# Nanobody substitutions against a gene transfer agent family protein

The target is a gene transfer agent family protein from Methylocystaceae, possibly a single domain of it.

Target sequence: MPQTCIHADLAGRRRKFELRLGEIGELERLCNAGIGAIYMRLVSMQWRNDDIRETIRLGLMGGGASEPDATMVVMRYIDPEPKGRHLALAASILSACIEGAPEGNAEGEGPKSDASETSPPSTKSAAPSA

Starting nanobody, numbered sequentially along the chain: QVQLQESGGGLVQAGGSLRLSCAASGRTDGIYSMGWFRQAPGTEREFVAAILRSTEEMYYADSVKGRFTISIDKAKNTVYLQMNSLKPEDTAVYYCAALASDRSGLQDFYWGQGTQVTVSS

Backbone model:
Amino acid sequence: MPQTCIHADLAGRRRKFELRLGEIGELERLCNAGIGAIYMRLVSMQWRNDDIRETIRLGLMGGGASEPDATMVVMRYIDPEPKGRHLALAASILSACIEGAPEGNAEGEGPKSDASETSPPSTKSAAPSA
Amino acid sequence: QVQLQESGGGLVQAGGSLRLSCAASGRTDGIYSMGWFRQAPGTEREFVAAILRSTEEMYYADSVKGRFTISIDKAKNTVYLQMNSLKPEDTAVYYCAALASDRSGLQDFYWGQGTQVTVSS
Repeated sequence: MPQTCIHADLAGRRRKFELRLGEIGELERLCNAGIGAIYMRLVSMQWRNDDIRETIRLGLMGGGASEPDATMVVMRYIDPEPKGRHLALAASILSACIEGAPEGNAEGEGPKSDASETSPPSTKSAAPSA
Repeated sequence: QVQLQESGGGLVQAGGSLRLSCAASGRTDGIYSMGWFRQAPGTEREFVAAILRSTEEMYYADSVKGRFTISIDKAKNTVYLQMNSLKPEDTAVYYCAALASDRSGLQDFYWGQGTQVTVSS
């Protein structure tokens, strides 16, 4: 059975992310676009800041974090950094919501983020703003 | 892991053309999209163009529409940027980028090392 949650590392902690119906509604309102369009902006490298920030924040909430805790995480660990650094996490959260979580990750025993976290330097950049 | 290698940069006079190439190697079967960004000294890195691997739908920054064309050779996992009618404002280091899934199925974003394009007036 495909699930819609993922587990991934953020700021040195393994965290659960999920966009449930309530989080989807709020994300679409905040980004003024359907989740399919938000996802397409991410994968086509056309992201807006809130496409990344709000996907991660609402994903944390759907994964069980309280709103104040999710807000603190993004304020502390996302907001001070270039948003392109967090593109891949946001895309993974939305992909799980839209297409179902990857096998292995969806069973609550997610893989460690061992591939990309050690490869590219920290030179991710923002897409043009809309 | 995906590794990106750009080539094709150089010096060209205004009005001229260059074609950049970016070859992807490693675990290329998970690539969703590839694209180009550029950075001039003293500026932030800016989006130039992107292409989705599966549909080949293309996206361009307004400043390059009509002059630049992105394309992909899926068999070679290579993306190209044909740059025509070049202007001095196009002078920058051009970086290839790719969004791809990793072994776990989560997504990662990769950068090349860059290739210099210099357009003289």

All structures and outcomes here are computed, and none has been confirmed by experiment.

## Trial 1

The binder gets tryptophan in place of Leu106, a CDR3 residue resting against the target's Ile6, Ser92 and Asn105. The predicted binding verdict is unfavorable, so the starting design remains the running best.

Tryptophan keeps Ile6 and Ser92, trades Asn105 for Ala8, Leu89 and Pro111, and the binder shifts. The broad ring probably cannot fit without displacing its surroundings.

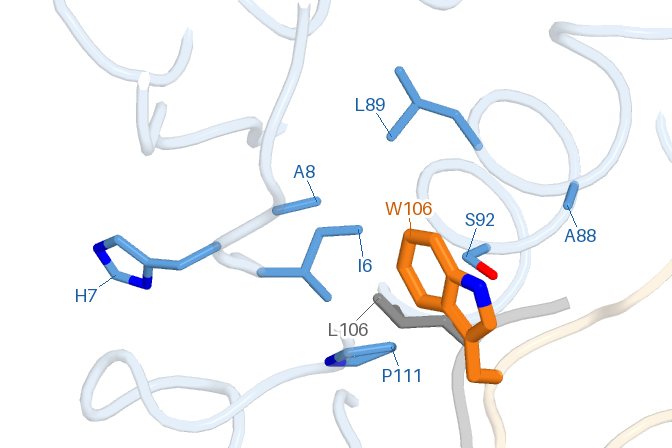
Tryptophan (orange) in place of Leu106 (gray), with target residues in blue, including Ile6, Ala8, Leu89, Ser92 and Pro111. Only one of the repeated predictions is pictured each time, with dashes for its possible hydrogen bonds; some don't hold up in repeat predictions, and the text doesn't count them.

## Trial 2

Next is aspartate in place of Gly35, a CDR1 residue that just grazes the target's Met45. This substitution greatly reduces predicted affinity and is dropped.

No reliable bound arrangement emerges, so there are no contacts to read. Plausibly, the space beside the hydrophobic methionine has little room for a side chain, especially a charged one.

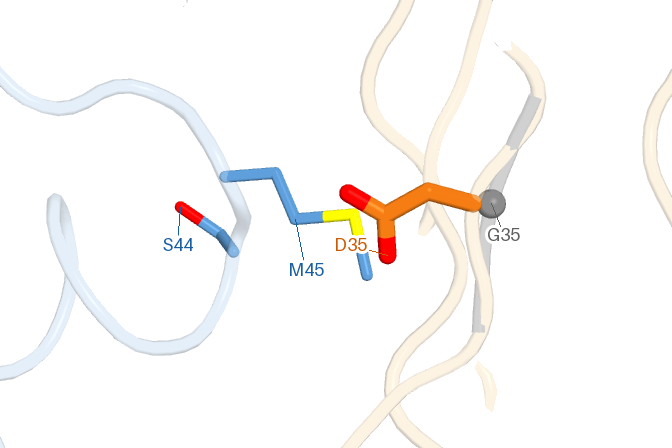
Aspartate in place of Gly35, overlaid on the earlier pose near target Ser44 and Met45.

## Trial 3

The same spot beside the target's Met45 takes lysine in place of Gly35. This is expected to make the nanobody bind much worse, and glycine stays.

Again the model cannot place the binder with confidence. With both charges faring badly, crowding or charge burial is a likelier cause than the sign of the charge.

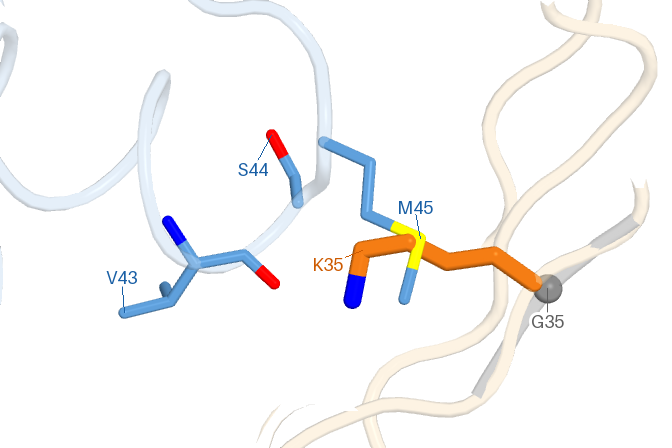
Lysine in place of Gly35, overlaid on the earlier pose near target Val43, Ser44 and Met45.

## Trial 4

This trial puts proline in place of Ala97, which also contacts the target's Met45, from the base of CDR3. The predicted effect is stronger binding, and the variant becomes the running best.

Proline keeps the Met45 contact while the pose adjusts. Its compact, nonpolar ring may fit the methionine more snugly, and its restricted backbone may steady the loop.

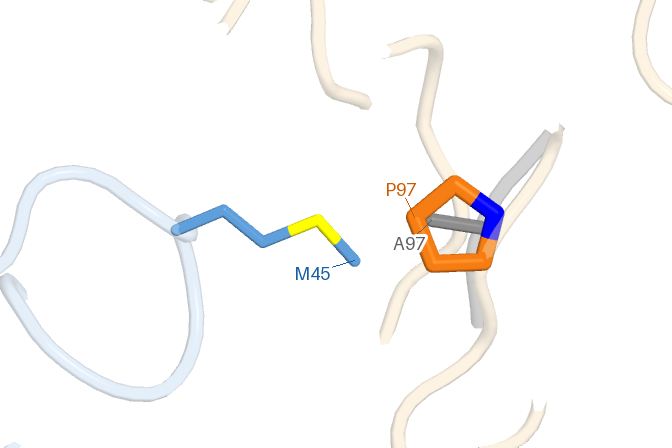
Proline in place of Ala97, beside target Met45.

## Trial 5

In CDR1, the substitution is tyrosine in place of Ser33, which hydrogen bonds to the backbone of the target's Val43. It leaves the modelled hold on the target far looser and is discarded.

The binder's position becomes uncertain. A small hydroxyl side chain seems suited to this close approach, whereas tyrosine carries its hydroxyl much farther out on a bulky ring.

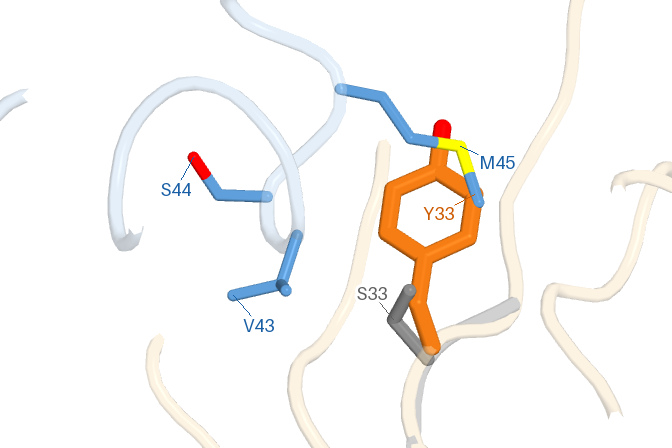
Tyrosine in place of Ser33, overlaid on the earlier pose near target Val43, Ser44 and Met45.

## Trial 6

Here the binder carries phenylalanine in place of Leu106, which now touches the target's Ile6, Ser92, Pro102 and Asn105. The variant is predicted to perform far worse than the running best, so leucine stays.

The pose moves, leaving phenylalanine against Asn105 and Pro111, and the binder's Leu99 loses the target's Ala88. Taken with the tryptophan result, this suggests that the site fits a branched aliphatic group better than a rigid ring.

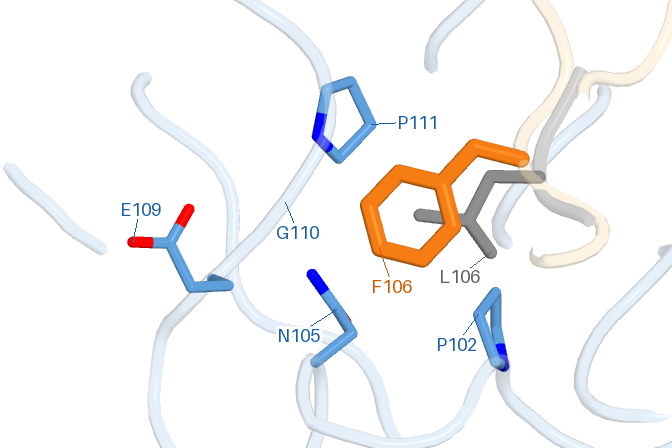
Phenylalanine in place of Leu106, with the old binder overlaid on the new pose near target Pro102, Asn105 and Pro111.

## Trial 7

CDR2 receives isoleucine in place of Tyr59, which lies against the target's Ser44 and Gln46. The computed verdict is strongly unfavorable, and the substitution is dropped.

The prediction settles on no dependable complex. Isoleucine is shorter and branches next to the backbone, so it may cover these polar residues less well than tyrosine's flat ring.

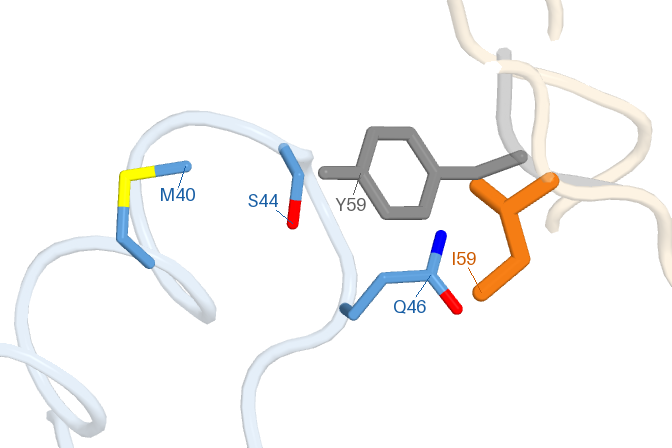
Isoleucine in place of Tyr59, overlaid on the earlier pose near target Met40, Ser44 and Gln46.

## Trial 8

Now comes glycine in place of Ser33, the binder's hydrogen bond partner for the target's Val43 backbone. The substitution sharply lowers predicted affinity, so serine is kept.

Once more there is no trustworthy pose. Since removing the side chain is harmful just as enlarging it is, serine probably contributes a well-positioned hydrogen bond as well as small size.

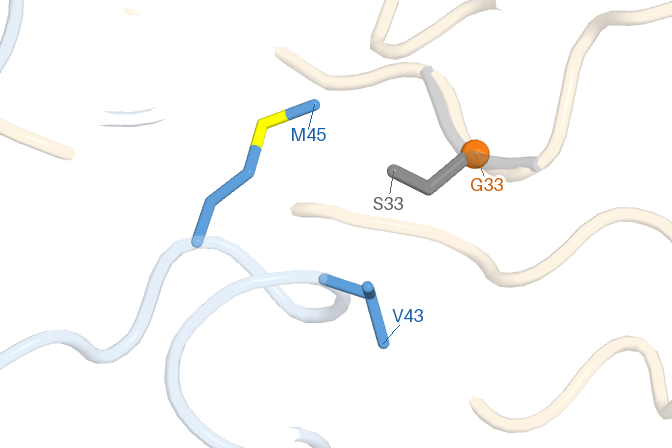
Glycine in place of Ser33, overlaid on the earlier pose near target Val43 and Met45.

## Trial 9

This variant has tryptophan in place of Asp108, a CDR3 residue that only brushes the target's Ala88. The change is predicted to make it bind much worse and is not kept.

Tryptophan reaches the target's Thr118, Ser119 and Pro120 as the binder shifts. The binder's Gln107 gains a hydrogen bond to the target's Ala91 backbone, but its Leu106 loses Ser92 and Pro102. The new contacts near the target's C-terminus apparently do not repay the disturbance to CDR3.

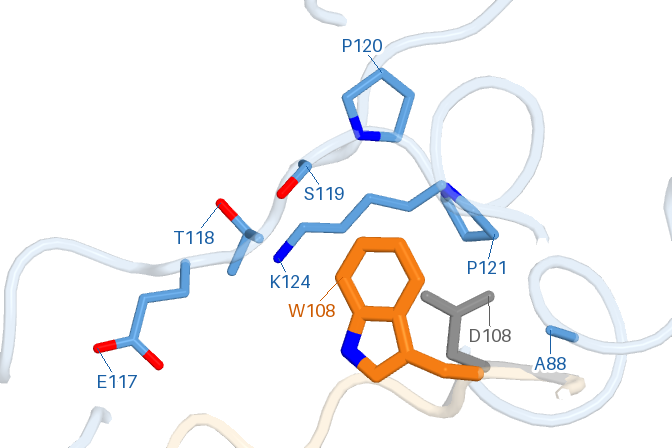
Tryptophan in place of Asp108, with the old binder overlaid on the new pose near target Ala88, Thr118, Ser119 and Pro120.

## Trial 10

Also in CDR3, the binder gets asparagine in place of Asp102, which has no consistent contact with the target. Binding is expected to get stronger, and this becomes the running best, alongside Pro97.

Asparagine makes no lasting contact either, so the contacts do not explain the gain. Removing a negative charge could affect loop shape or longer-range electrostatics, but that is conjecture.

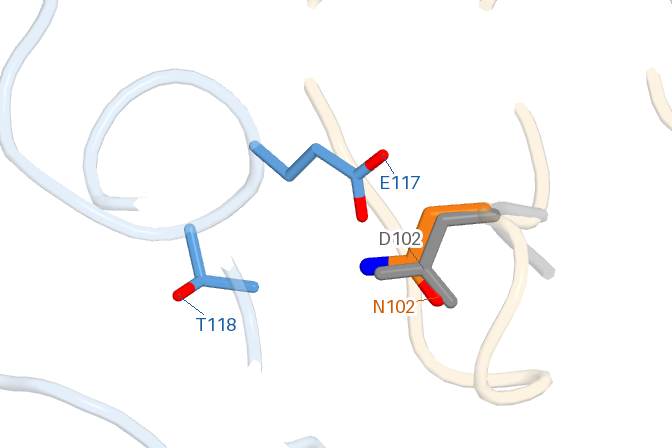
Asparagine in place of Asp102, with the old binder overlaid on the new pose and target Glu117 and Thr118 shown.

## Trial 11

The base of CDR3 takes leucine in place of Pro97, which sits against the target's Met45. The predicted hold is far looser than the running best's, so proline stays.

Leucine still touches Met45, but the pose shifts. The binder's Leu99 loses the target's Ala88, and its Gln107 loses a hydrogen bond to the target's Tyr39. Given that alanine and proline both fit, leucine is probably too large.

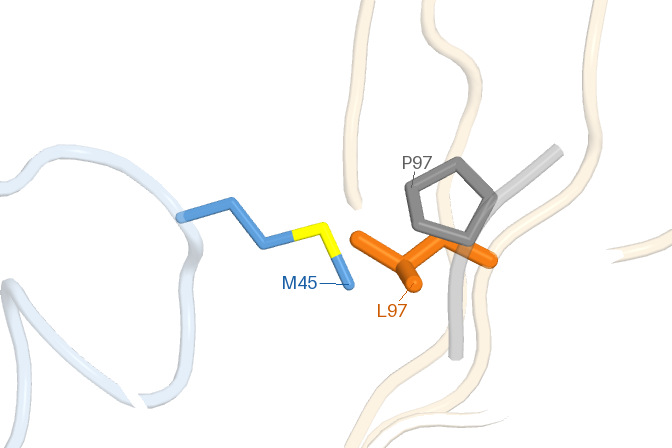
Leucine in place of Pro97, beside target Met45.

## Trial 12

The substitution is histidine in place of Phe109, a CDR3 residue nestled against the target's Met45, Trp47 and Leu87. In the model, this variant performs far worse than the running best and is set aside.

Histidine keeps Leu87 and hydrogen bonds to the target's Gly84 backbone, but loses Met45 and Trp47. The new bond seems a poor exchange for covering this hydrophobic patch.

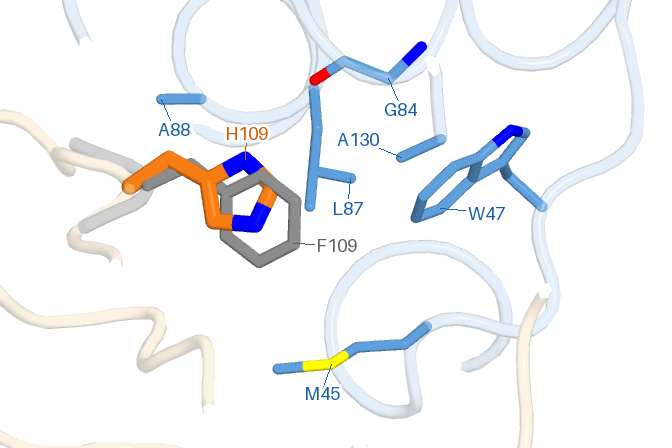
Histidine in place of Phe109, among target Met45, Trp47, Gly84 and Leu87.

## Trial 13

This trial places glutamate in place of Gly105, a CDR3 residue in glancing contact with the target's Pro102. The predicted verdict is unfavorable, and glycine is retained.

Glutamate makes fuller contact with Pro102, and the pose changes. The loop may need glycine's flexibility or lack of bulk, and proline offers the new charge no partner.

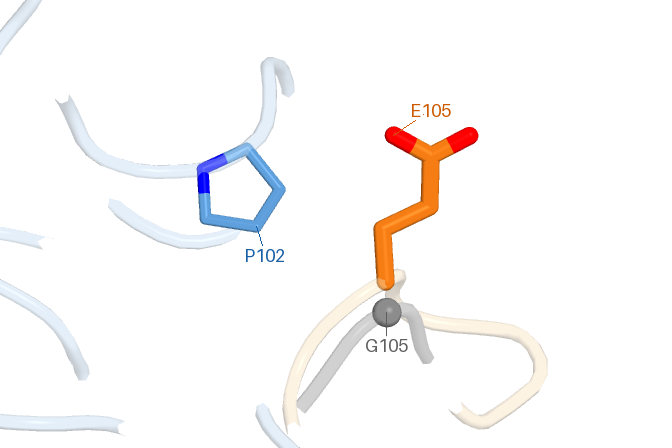
Glutamate in place of Gly105, beside target Pro102.

## Trial 14

CDR3 gets phenylalanine in place of Gln107, which hydrogen bonds to the target's Tyr39, touches Ala91 and bonds through its own backbone to Ser92. The substitution greatly enhances predicted affinity and joins Pro97 and Asn102 in the running best.

Phenylalanine lies against Tyr39, Ala88 and Ala91, and the backbone bond to Ser92 survives. As the pose adjusts, the binder's Tyr32 gains the target's Val43, while its Leu52 loses Ser44. A tyrosine ring and helical alanines offer a largely nonpolar surface, and burying it probably outweighs the lost side-chain hydrogen bond.

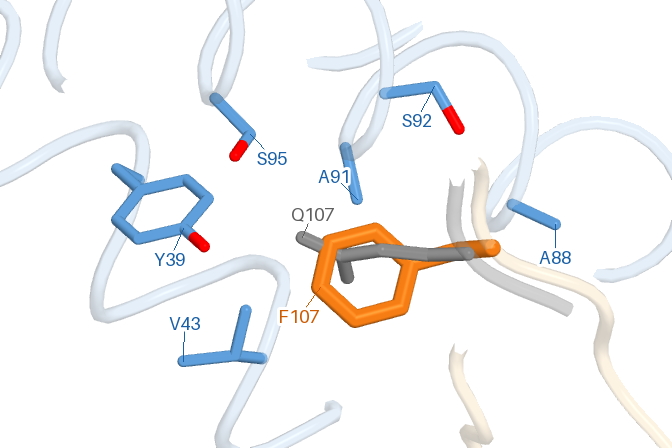
Phenylalanine in place of Gln107, among target Tyr39, Ala88, Ala91 and Ser92.

## Trial 15

Back in CDR1, the binder has threonine in place of Gly35, which lightly touches the target's Met45. This is predicted to make it bind much worse, and it is dropped.

Threonine contacts Met45 directly, but the binder shifts. Its Leu52 regains the target's Ser44, while its Phe37 loses Trp47, Phe47 loses Gln46 and Pro97 loses Met45. Even a modest neutral side chain is costly, suggesting that glycine leaves room the methionine needs.

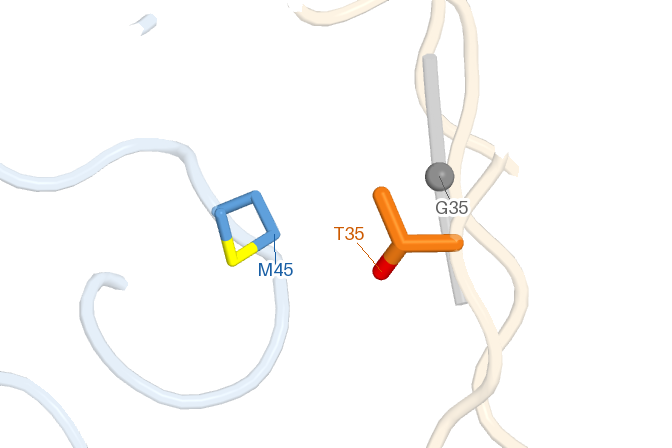
Threonine in place of Gly35, beside target Met45.

## Trial 16

Next is valine in place of Gly105, where the binder skims the target's Pro102. The expected effect is weaker binding, so the running best is unchanged.

Valine meets the target's Ala101 and Pro102, but in the shifted pose the binder's Leu106 loses Pro102 and its Tyr32 loses Val43. With both glutamate and valine disfavored, added bulk or lost flexibility is a better explanation than charge alone.

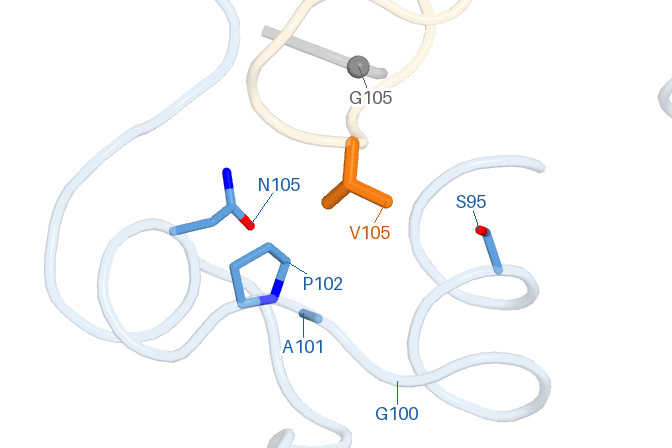
Valine in place of Gly105, near target Ala101, Pro102 and Asn105.

## Trial 17

In CDR2, this variant has leucine in place of Tyr59, which covers the target's Ser44 and Gln46. It leaves the computed hold looser, and tyrosine stays.

Leucine keeps both contacts, but the pose moves and the binder's Leu52 slides from the target's Val43 to Ser44. Neither isoleucine nor leucine matches tyrosine, so its reach, flat ring or hydroxyl likely matters.

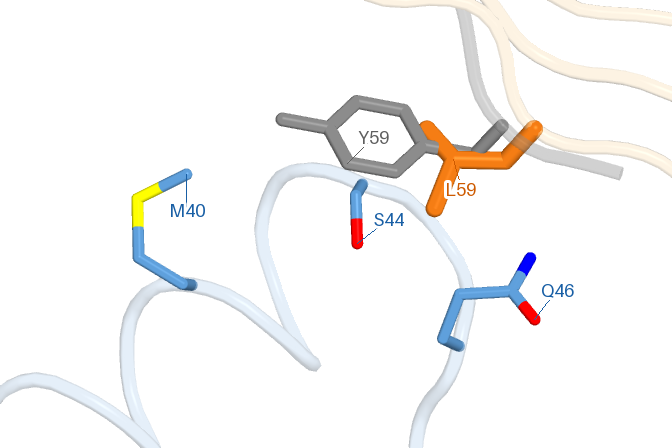
Leucine in place of Tyr59, near target Met40, Ser44 and Gln46.

## Trial 18

The binder takes isoleucine in place of Leu99, a CDR3 residue touching the target's Val43, Leu87 and Ala88. The variant is predicted to perform far worse than the running best and is discarded.

Isoleucine keeps Val43 and Leu87 but swaps Ala88 for Met45, and the pose shifts. The binder's Tyr32 and Leu52 both lose Val43, although Leu52 picks up Ser44 and Phe107 gains side-on contact with Val43 and Ser92. These isomers are similarly hydrophobic, so the position of the branch is the likely problem.

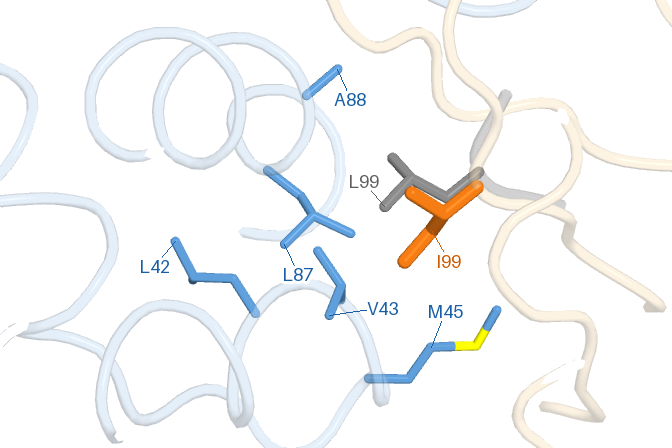
Isoleucine in place of Leu99, among target Val43, Met45, Leu87 and Ala88.

## The overall best design

The best design comes from trial 14 and carries Pro97, Asn102 and Phe107. It is predicted to bind far better than the starting nanobody, with a confidently modelled interface.

Final sequence: QVQLQESGGGLVQAGGSLRLSCAASGRTDGIYSMGWFRQAPGTEREFVAAILRSTEEMYYADSVKGRFTISIDKAKNTVYLQMNSLKPEDTAVYYCPALASNRSGLFDFYWGQGTQVTVSS

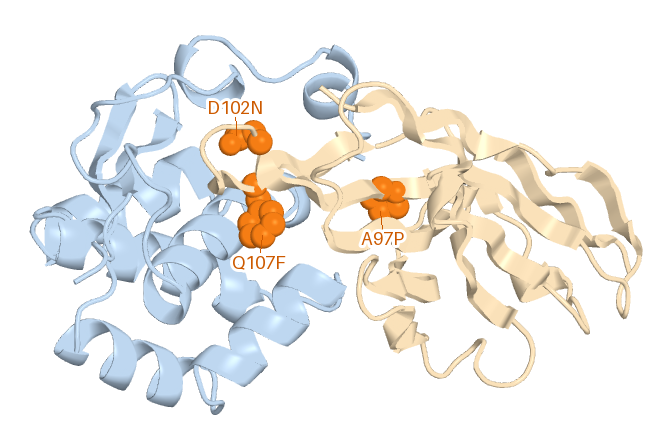
The whole final complex, with the target pale blue, the binder pale orange and the side chains that differ from the start as orange spheres.

## What this target wants from a binder

The predictions favor a close, mostly nonpolar fit around the target's Met45, which meets the binder's Phe37, Phe47, Ala50, Pro97 and Phe109. That means compact proline at binder position 97, glycine at 35 to leave room, and a hydrophobic ring at 109 that also covers the target's Trp47 and Leu87.

Nearby, the target's Val43 is met by the binder's Tyr32, Leu52 and Leu99, with small, polar Ser33 bonding to its backbone. The binder's Tyr59 is preferred to aliphatic residues over the target's Ser44 and Gln46.

Along the target helix bearing Ala88, Ala91 and Ser92, the predictions favor phenylalanine at binder position 107, flanked by leucines at 99 and 106. They also prefer glycine at 105 and, for reasons unclear, asparagine over aspartate at 102.

The predictions argue against side chains at binder positions 35 and 105, replacing Ser33, extra bulk at 97 or 108, aromatic rings at 106, isoleucine at 99 and a polar ring at 109. New contacts often come at the cost of existing ones, so judge each substitution by its modelled effect on the whole interface.